The target was the cytotoxic translational repressor of a bacterial toxin-antitoxin stability system.

Target sequence: MSWTVGISGRVAKQIRRLPEPVRAIARQLVHEIETSGPVRQGWPHYGKITGRPGCHHCHIRRGRPTYVAVWKEAGEAQEVEVTYVGTHEGADYGRLC

Starting minibinder sequence: QAETEAELEGSKASFKGNPEYFFAAERLMELIKNSRGDPKLYAARLAAMRELIVDFNPVEAAKRQ

Co-folded model of the target and the binder:
């Protein structure tokens, strides 16, 4: 069963701004969501966002800066929206979920 | 069909001097190691690591093939 992953123009731009090897990690994450769904156990710091049902996050690169990805399950079955790919400091889960 | 974690782990040294590639390689090796019980996921993650190596230095990667 595959999942549909939506990426807005804004988030696509966030991904394009990443260093190429970090973009490769983001591509792998999206591929895994497409093939196996939004629960990505084993990714660094993976978790559901407390108080935001269906919203998930993980770290895609440690260091300075730390890059994170945020995704949420959309209203329809087997749909996910990637809402943010960027620095940990820029992640506002209240807005992103 | 040589899917050796040791070979790929050794390839990380070729990323010295480029922290972004080195950190990405570390992340992929961690993901590979934690998917050993899932052959399809393991293979996909190995492929991603090999692509990273090629993206960094396609001439050097060709010598190792």
């Amino acid at each position: 069963m595959s999942w549909t992953v939506g990426i807005s123009g804004r988030v696509a731009k966030q991904i394009r701004r990443l260093p190429e090897p970090v973009r490769a990690i983001a591509r792998q994450l999206v591929h895994e969501i497409e093939t196996s769904g939004p629960v990505r156990q084993g990714w660094p710091h993976y978790g559901k966002i407390t108080g935001r049902p269906g919203c998930h996050h993980c770290h895609i690169r440690r260091g300075r800066p730390t890059y994170v990805a945020v995704w949420k399950e959309a209203g329809e079955a087997q749909e996910v929206e990637v809402t943010y790919v960027g620095t940990h400091e820029g992640a506002d889960y209240g807005r992103l979920c | 069909q040589a899917e050796t974690e040791a070979e790929l782990e050794g390839s990380k040294a070729s990323f010295k001097g480029n922290p972004e590639y080195f950190f990405a390689a570390e992340r992929l090796m961690e993901l590979i190691k934690n998917s050993r019980g899932d052959p399809k996921l393991y293979a996909a993650r190995l492929a991603a690591m090999r692509e990273l190596i090629v993206d960094f230095n396609p001439v050097e990667a060709a010598k190792r093939q």

All structures and binding effects described here were model predictions, and experiments might show otherwise.

## Mutant 1: F23N and L31Y

The pair F23N and L31Y was predicted to be strongly unfavorable for binding compared with the starting design, which served as the reference. Binder L31, in helix 2, had rested against target W43, while binder F23 had only grazed target R61 and R62. The mutant could not be placed reliably on the target, and the effects of its two mutations could not be separated. Neither was kept.

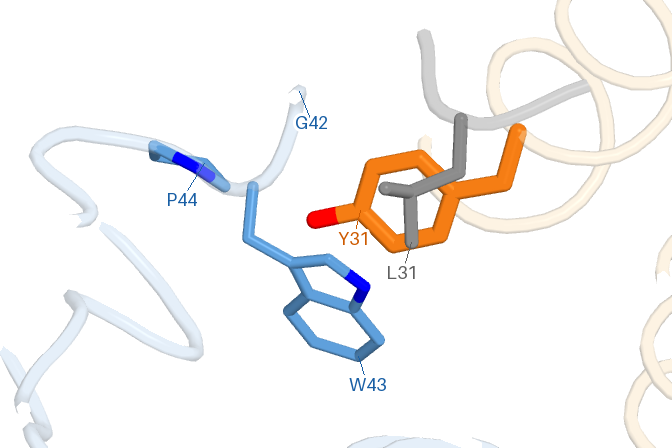
Binder mutation L31Y is shown near target G42, W43 and P44, with the old side chain in gray, the new one in orange and target residues in blue. Only one of the repeated predictions is pictured each time, with dashes for its possible hydrogen bonds; a bond that most other predictions lack is treated as absent in the text.

## Mutant 2: R45L

Following R45L, the complex showed severely impaired predicted binding. Binder R45, in helix 3, had formed a salt bridge with target E32, despite lying near the like charge of target R40. With leucine, no dependable binding geometry emerged, suggesting that a polar partner for E32 mattered more than relief from that repulsion. The reference was unchanged.

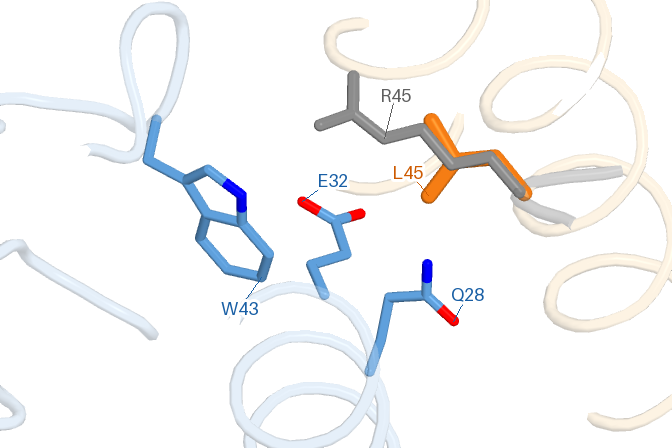
Binder mutation R45L is shown near target Q28, E32 and W43, with the mutant superimposed on the reference pose.

## Mutant 3: A24W

In the presence of A24W, modelled binding appeared greatly diminished. Binder A24 had fitted its methyl group against target P21 and I25. The mutant's position on the target was uncertain, but a plausible inference was that the bulky indole could not fit where helix 2 approached the target so closely. Alanine was retained.

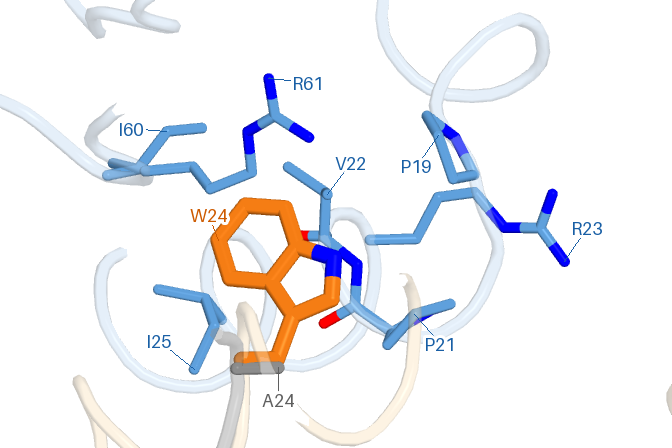
Binder mutation A24W is overlaid on the reference pose, among target residues including P21, V22, I25 and I60.

## Mutant 4: L31A

L31A was computed to be highly unfavorable for the interaction and was discarded. The binder's leucine had packed against target W43, whereas the alanine mutant yielded no trustworthy complex. A methyl group probably offered too little nonpolar surface, at too short a reach, to cover the tryptophan.

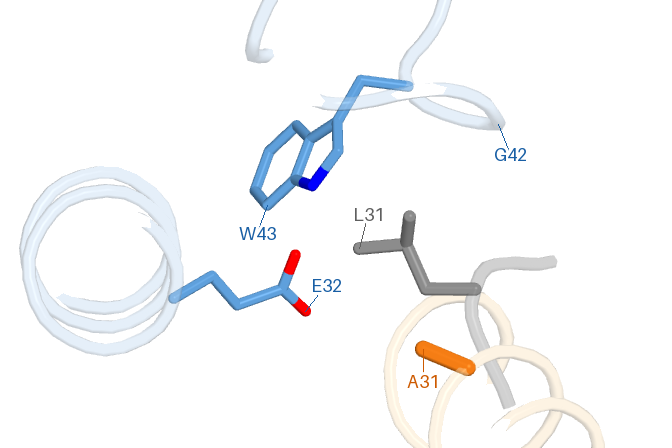
Binder mutation L31A is shown with target E32, G42 and W43.

## Mutant 5: R27T

Following R27T, the complex showed improved predicted binding, and this mutant became the reference. Binder R27 had lain against target I25 and P44, but had also brought a positive charge close to target R62. Threonine kept the I25 contact and gave up P44, while binder E26 gained a salt bridge with R62. Removing the repulsion was a likely source of the benefit.

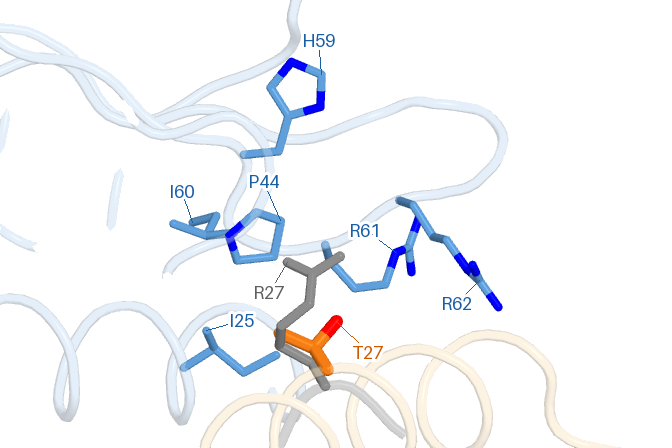
Binder mutation R27T is shown with target I25, P44 and the segment from H59 to R62.

## Mutant 6: F23R and L31Q

With F23R and L31Q present, predicted binding appeared much weaker, and no reliable arrangement of the two proteins was obtained. In the reference, binder F23 lay against target R61, and binder L31 against target W43. Arginine could have introduced repulsion at the first site, and glutamine could have spoiled nonpolar packing at the second. Either might have been responsible, and both were dropped.

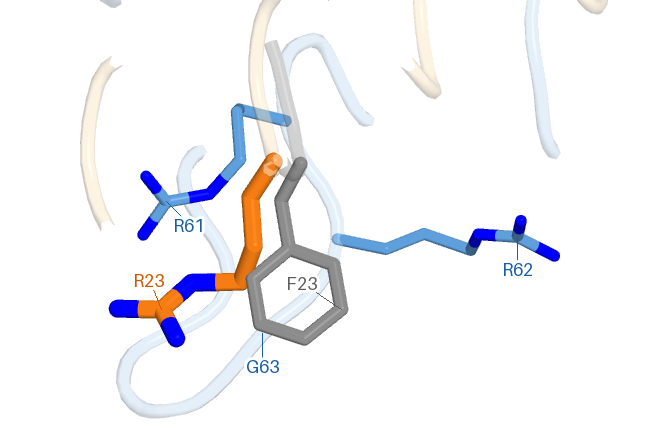
Binder mutation F23R is shown beside target R61, R62 and G63.

## Mutant 7: L31S

The predicted effect of L31S was strongly unfavorable, so the reference stood. Replacing the binder leucine that met target W43 left the complex without a well-defined structure. Serine is short, polar and a relatively poor helix former, and it presumably could not reproduce the packing against the indole ring.

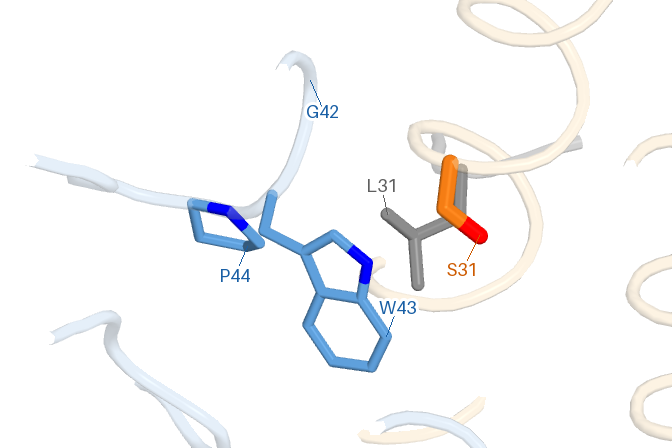
Binder mutation L31S is shown beside target G42, W43 and P44.

## Mutant 8: Y21V and A48Y

After Y21V and A48Y were introduced, the complex showed greatly impaired computed binding. Valine at binder position 21 preserved the contact with target P21. Binder A48 had touched target Q28, and the tyrosine extended this packing to target A24 and R27 while hydrogen bonding to the backbone of target A24. Elsewhere, binder F56 came against target E20 and P21, and binder L52 lost its contact with P21.

The larger residue may have shifted helix 3, but the contacts did not clearly explain so large a decline, and neither mutation was isolated. Both were set aside.

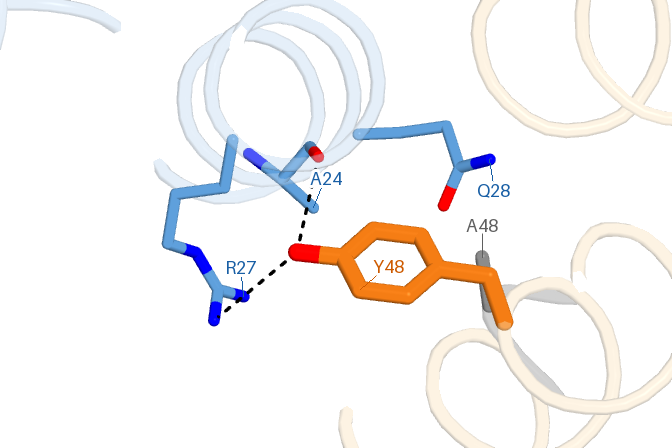
Binder mutation A48Y is shown with target A24, R27 and Q28.

## Mutant 9: P58R

In the presence of P58R, modelled binding appeared enhanced. Binder P58, in helix 3, had made no persistent contact with the target, whereas arginine reached target E20 and formed a salt bridge. The long, positively charged side chain seemed well suited to this acidic site, although removing proline might also have affected the helix. P58R joined R27T in the reference.

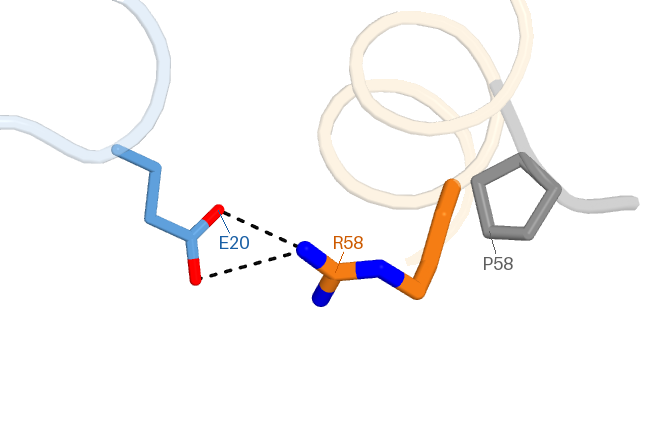
Binder mutation P58R is shown with target E20.

## Mutant 10: T27L and L41Q

Together, T27L and L41Q had essentially no predicted effect on binding and were not adopted. Where binder T27 had met target I25, leucine also reached target W43, P44 and I60, and binder E20 gained contact with target P21. However, binder L41 had packed against target E32, and glutamine merely brushed E32 and target R40. A gain at one site may have offset a loss at the other, or both mutations may have been nearly neutral.

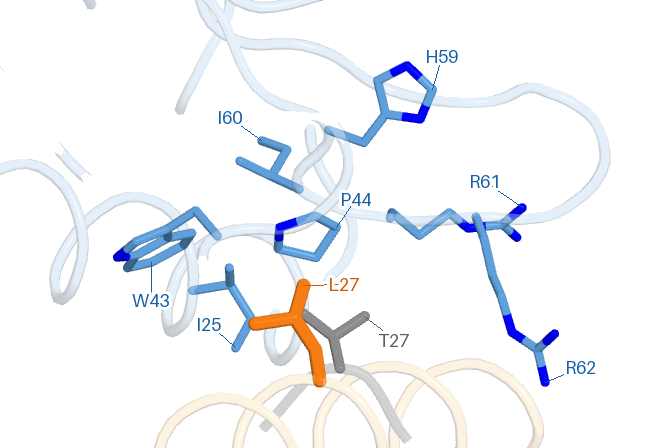
Binder mutation T27L is shown among target residues including I25, W43, P44 and I60.

## Mutant 11: E30D

Following E30D, the complex showed largely unchanged predicted binding. Binder E30 had made only glancing contact with target P44, and the shorter aspartate had no consistent partner. Since the charge was conserved and the contact marginal, there was probably little to lose. The reference kept glutamate.

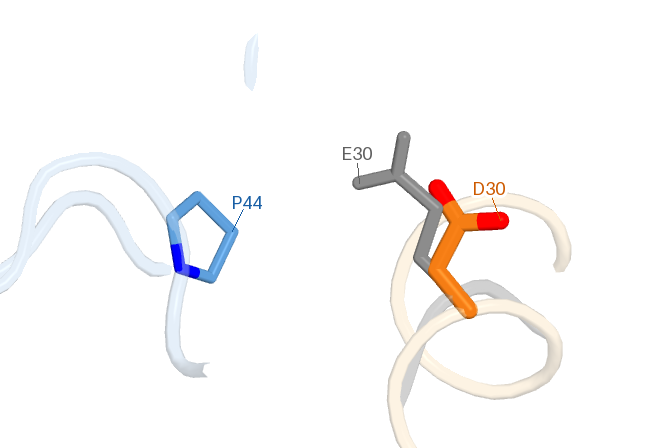
Binder mutation E30D is shown with target P44.

## Mutant 12: L31P

In the presence of L31P, computed binding appeared diminished, and the mutation was rejected. Proline maintained the contact with target W43 and added target P44. Binder E20, T27 and E30 also gained packing against target P21, I60 and P44, respectively. These additions did not account for the decline. Because proline lacks the backbone amide hydrogen used in helical bonding, strain in helix 2 may have outweighed them.

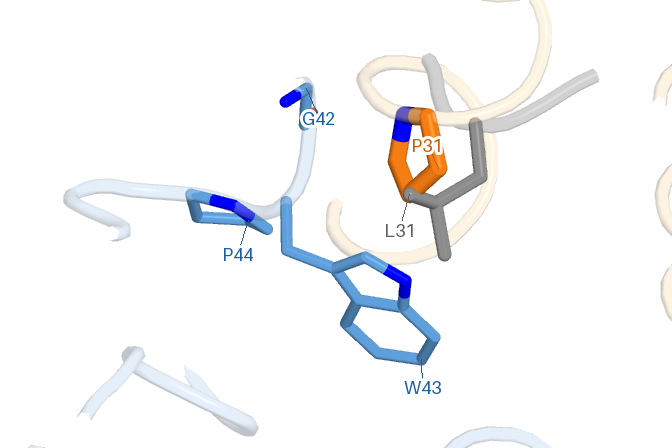
Binder mutation L31P is shown with target G42, W43 and P44.

## Mutant 13: R45Q

R45Q was predicted to be very unfavorable for binding and was not carried forward. Glutamine replaced the binder's salt bridge to target E32 with a hydrogen bond and removed the positive charge near target R40. The size of the loss suggested that a neutral amide was a poor substitute for the charge pair, even though it reached the same partner.

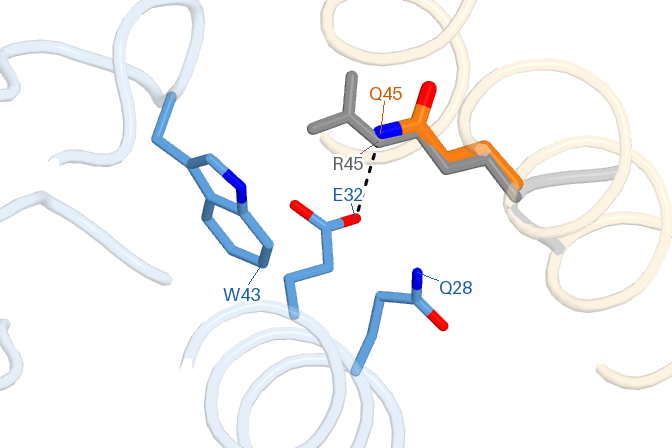
Binder mutation R45Q is shown with target Q28, E32 and W43.

## Mutant 14: L31F

Following L31F, the modelled complex showed severely impaired binding. Phenylalanine still met target W43 and also touched target P44, but interactions were lost along helix 2. Binder E20 no longer packed against target P19, binder E26 lost its salt bridge to target R62, and binder N34 lost its hydrogen bond to the backbone of target G42. The rigid ring may have unseated the helix, implying that shape mattered here as well as hydrophobicity. Leucine was retained.

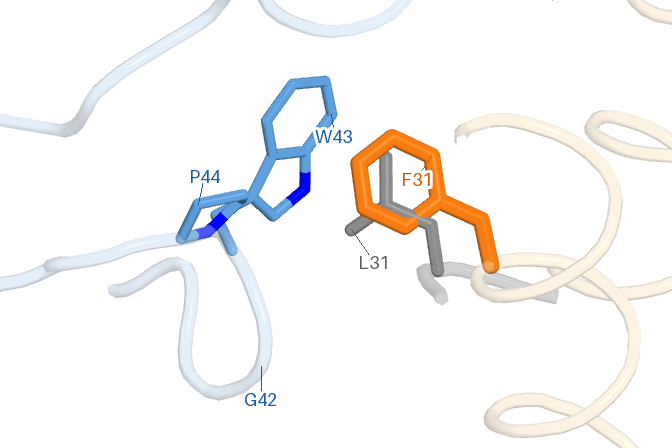
Binder mutation L31F is shown near target G42, W43 and P44.

## Mutant 15: E26R

With E26R present, predicted binding appeared essentially unaffected, and the reference was kept. Binder E26 had formed a salt bridge with target R62, whereas arginine made no lasting contact. Tolerance of this charge reversal suggested that the bridge contributed little and that the flexible arginine could turn away. It also argued against that bridge as the main reason for the earlier benefit of R27T.

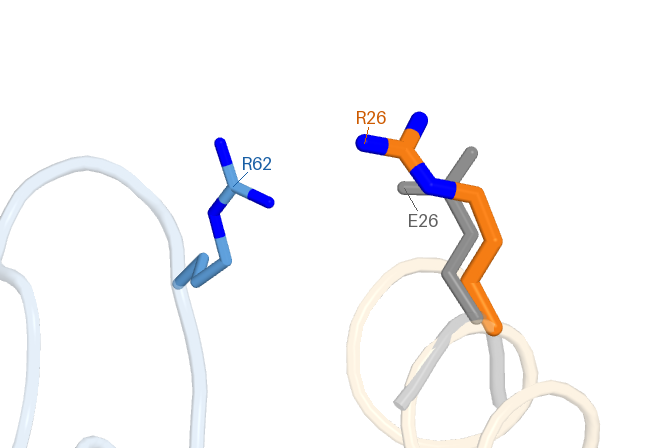
Binder mutation E26R is shown with target R62.

## Mutant 16: L31Y

On its own, L31Y was computed to be strongly unfavorable and was discarded. The packing of binder L31 against target W43 gave way to a complex that could not be modelled with confidence. Tyrosine probably shared the steric difficulty of phenylalanine, with the added cost of burying a hydroxyl group. L31Y might therefore have been enough to explain mutant 1, leaving the effect of F23N unknown.

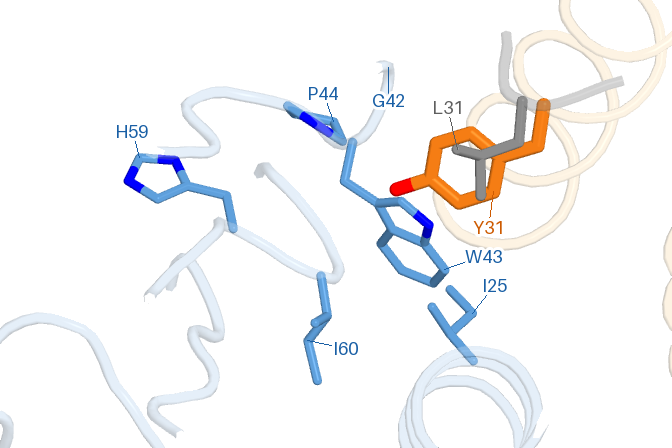
Binder mutation L31Y is shown among target residues including I25, W43, P44 and I60.

## Mutant 17: F23L

Following F23L, the complex showed improved predicted binding. Binder F23 had rested against target R61 and G63 in the reference. Leucine kept only the R61 contact, and binder E30 gained a salt bridge with target R62. The smaller aliphatic side chain may have fitted better along the nonpolar stem of R61, although the contacts did not establish whether that fit or the new bridge mattered more. F23L was added to the reference alongside R27T and P58R.

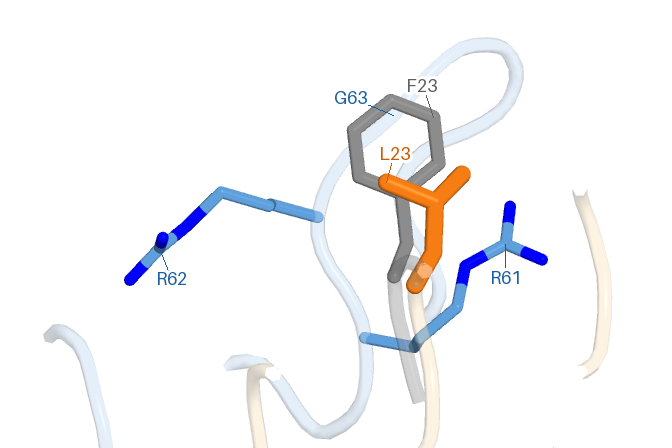
Binder mutation F23L is shown with target R61, R62 and G63.

## Mutant 18: R45Y

In the presence of R45Y, modelled binding appeared diminished. Tyrosine exchanged the salt bridge to target E32 for a hydrogen bond and packed against target Q28 and E32. In helix 2, binder E20 and E30 gained contact with target P21 and P44, respectively, and binder T27 hydrogen bonded to the backbone of target I60. Meanwhile, binder A24 parted from target I25, and binder E30 lost its bridge to target R62.

The added packing may have compensated in part for the missing charge, since the decline was milder than those seen with leucine or glutamine. Arginine remained in the reference.

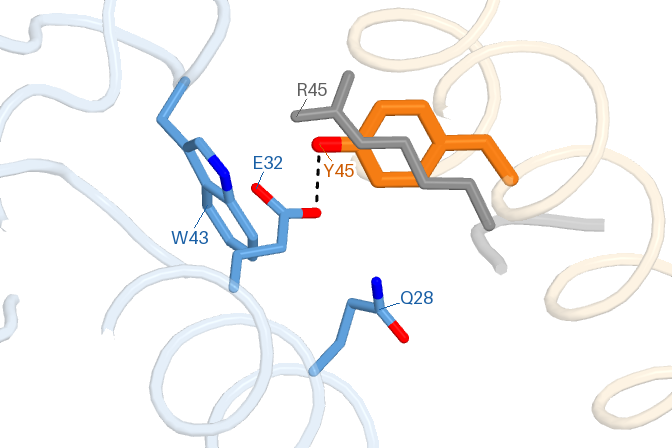
Binder mutation R45Y is shown near target Q28, E32 and W43.

## Mutant 19: A44S and D55S

The combination of A44S and D55S was predicted to be favorable, and both entered the reference. Binder A44 had scarcely reached target Q28 and H31, whereas serine formed a hydrogen bond with Q28. Binder D55 had placed a negative charge near target E20, and serine replaced that repulsion with a hydrogen bond to the same residue. Each change in helix 3 was a plausible contributor, but neither was examined alone.

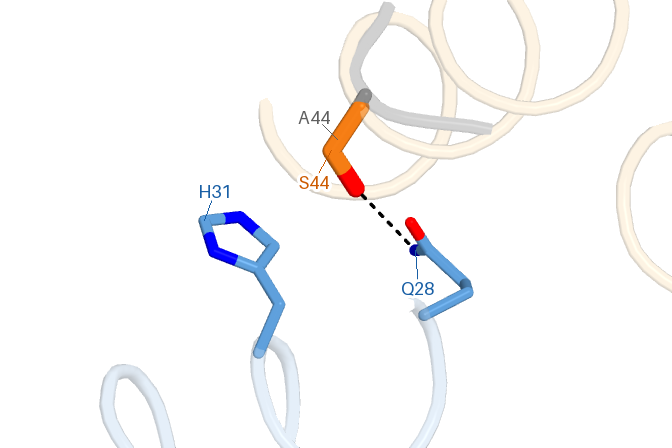
Binder mutation A44S is shown with target Q28 and H31.

## The resulting design and the target's preferences

Mutant 19 was the best of the series, with a confidently modelled interface and far better predicted binding than the starting design. It carried F23L, R27T, A44S, D55S and P58R.

Final minibinder sequence: QAETEAELEGSKASFKGNPEYFLAAETLMELIKNSRGDPKLYASRLAAMRELIVSFNRVEAAKRQ

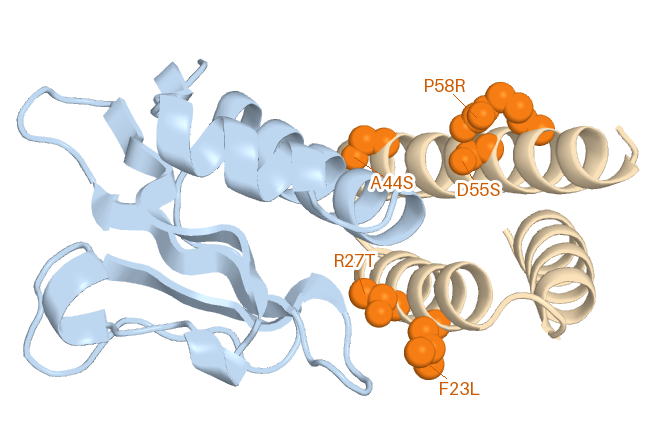
The whole final complex is shown with the target in pale blue, the binder in pale orange and the side chains that differ from the starting design as orange spheres.

Overall, the predictions favored a closely fitted nonpolar center. Binder A24, T27 and L28 covered target I25, while binder Y21, A24 and L52 met target P21. Position 24 did far better with alanine than with tryptophan. At binder position 31, leucine against target W43 was preferred to every replacement tried, whether small, polar, aromatic or proline. Beside it, binder N34 hydrogen bonded to the backbone of target G42.

Around this center, the predictions favored complementary charges, with arginine at binder position 45 facing target E32 and arginine at position 58 facing target E20. Serines at binder positions 44 and 55 were favored as a pair, hydrogen bonding to target Q28 and E20. Near the target's basic R61 and R62, the preferred binder had leucine at position 23 and an uncharged residue at position 27, with its own E20 bridging to R61. Salt bridges to R62 seemed less important, since the one from binder E26 was dispensable and the one from binder E30 was not among the final contacts.

The predictions argued against removing the charge at binder position 45, crowding positions 24 or 31, and probably against placing like charges near target R62 or E20. Additional contacts alone were an unreliable guide, as several mutants gained new ones and still had weaker predicted binding.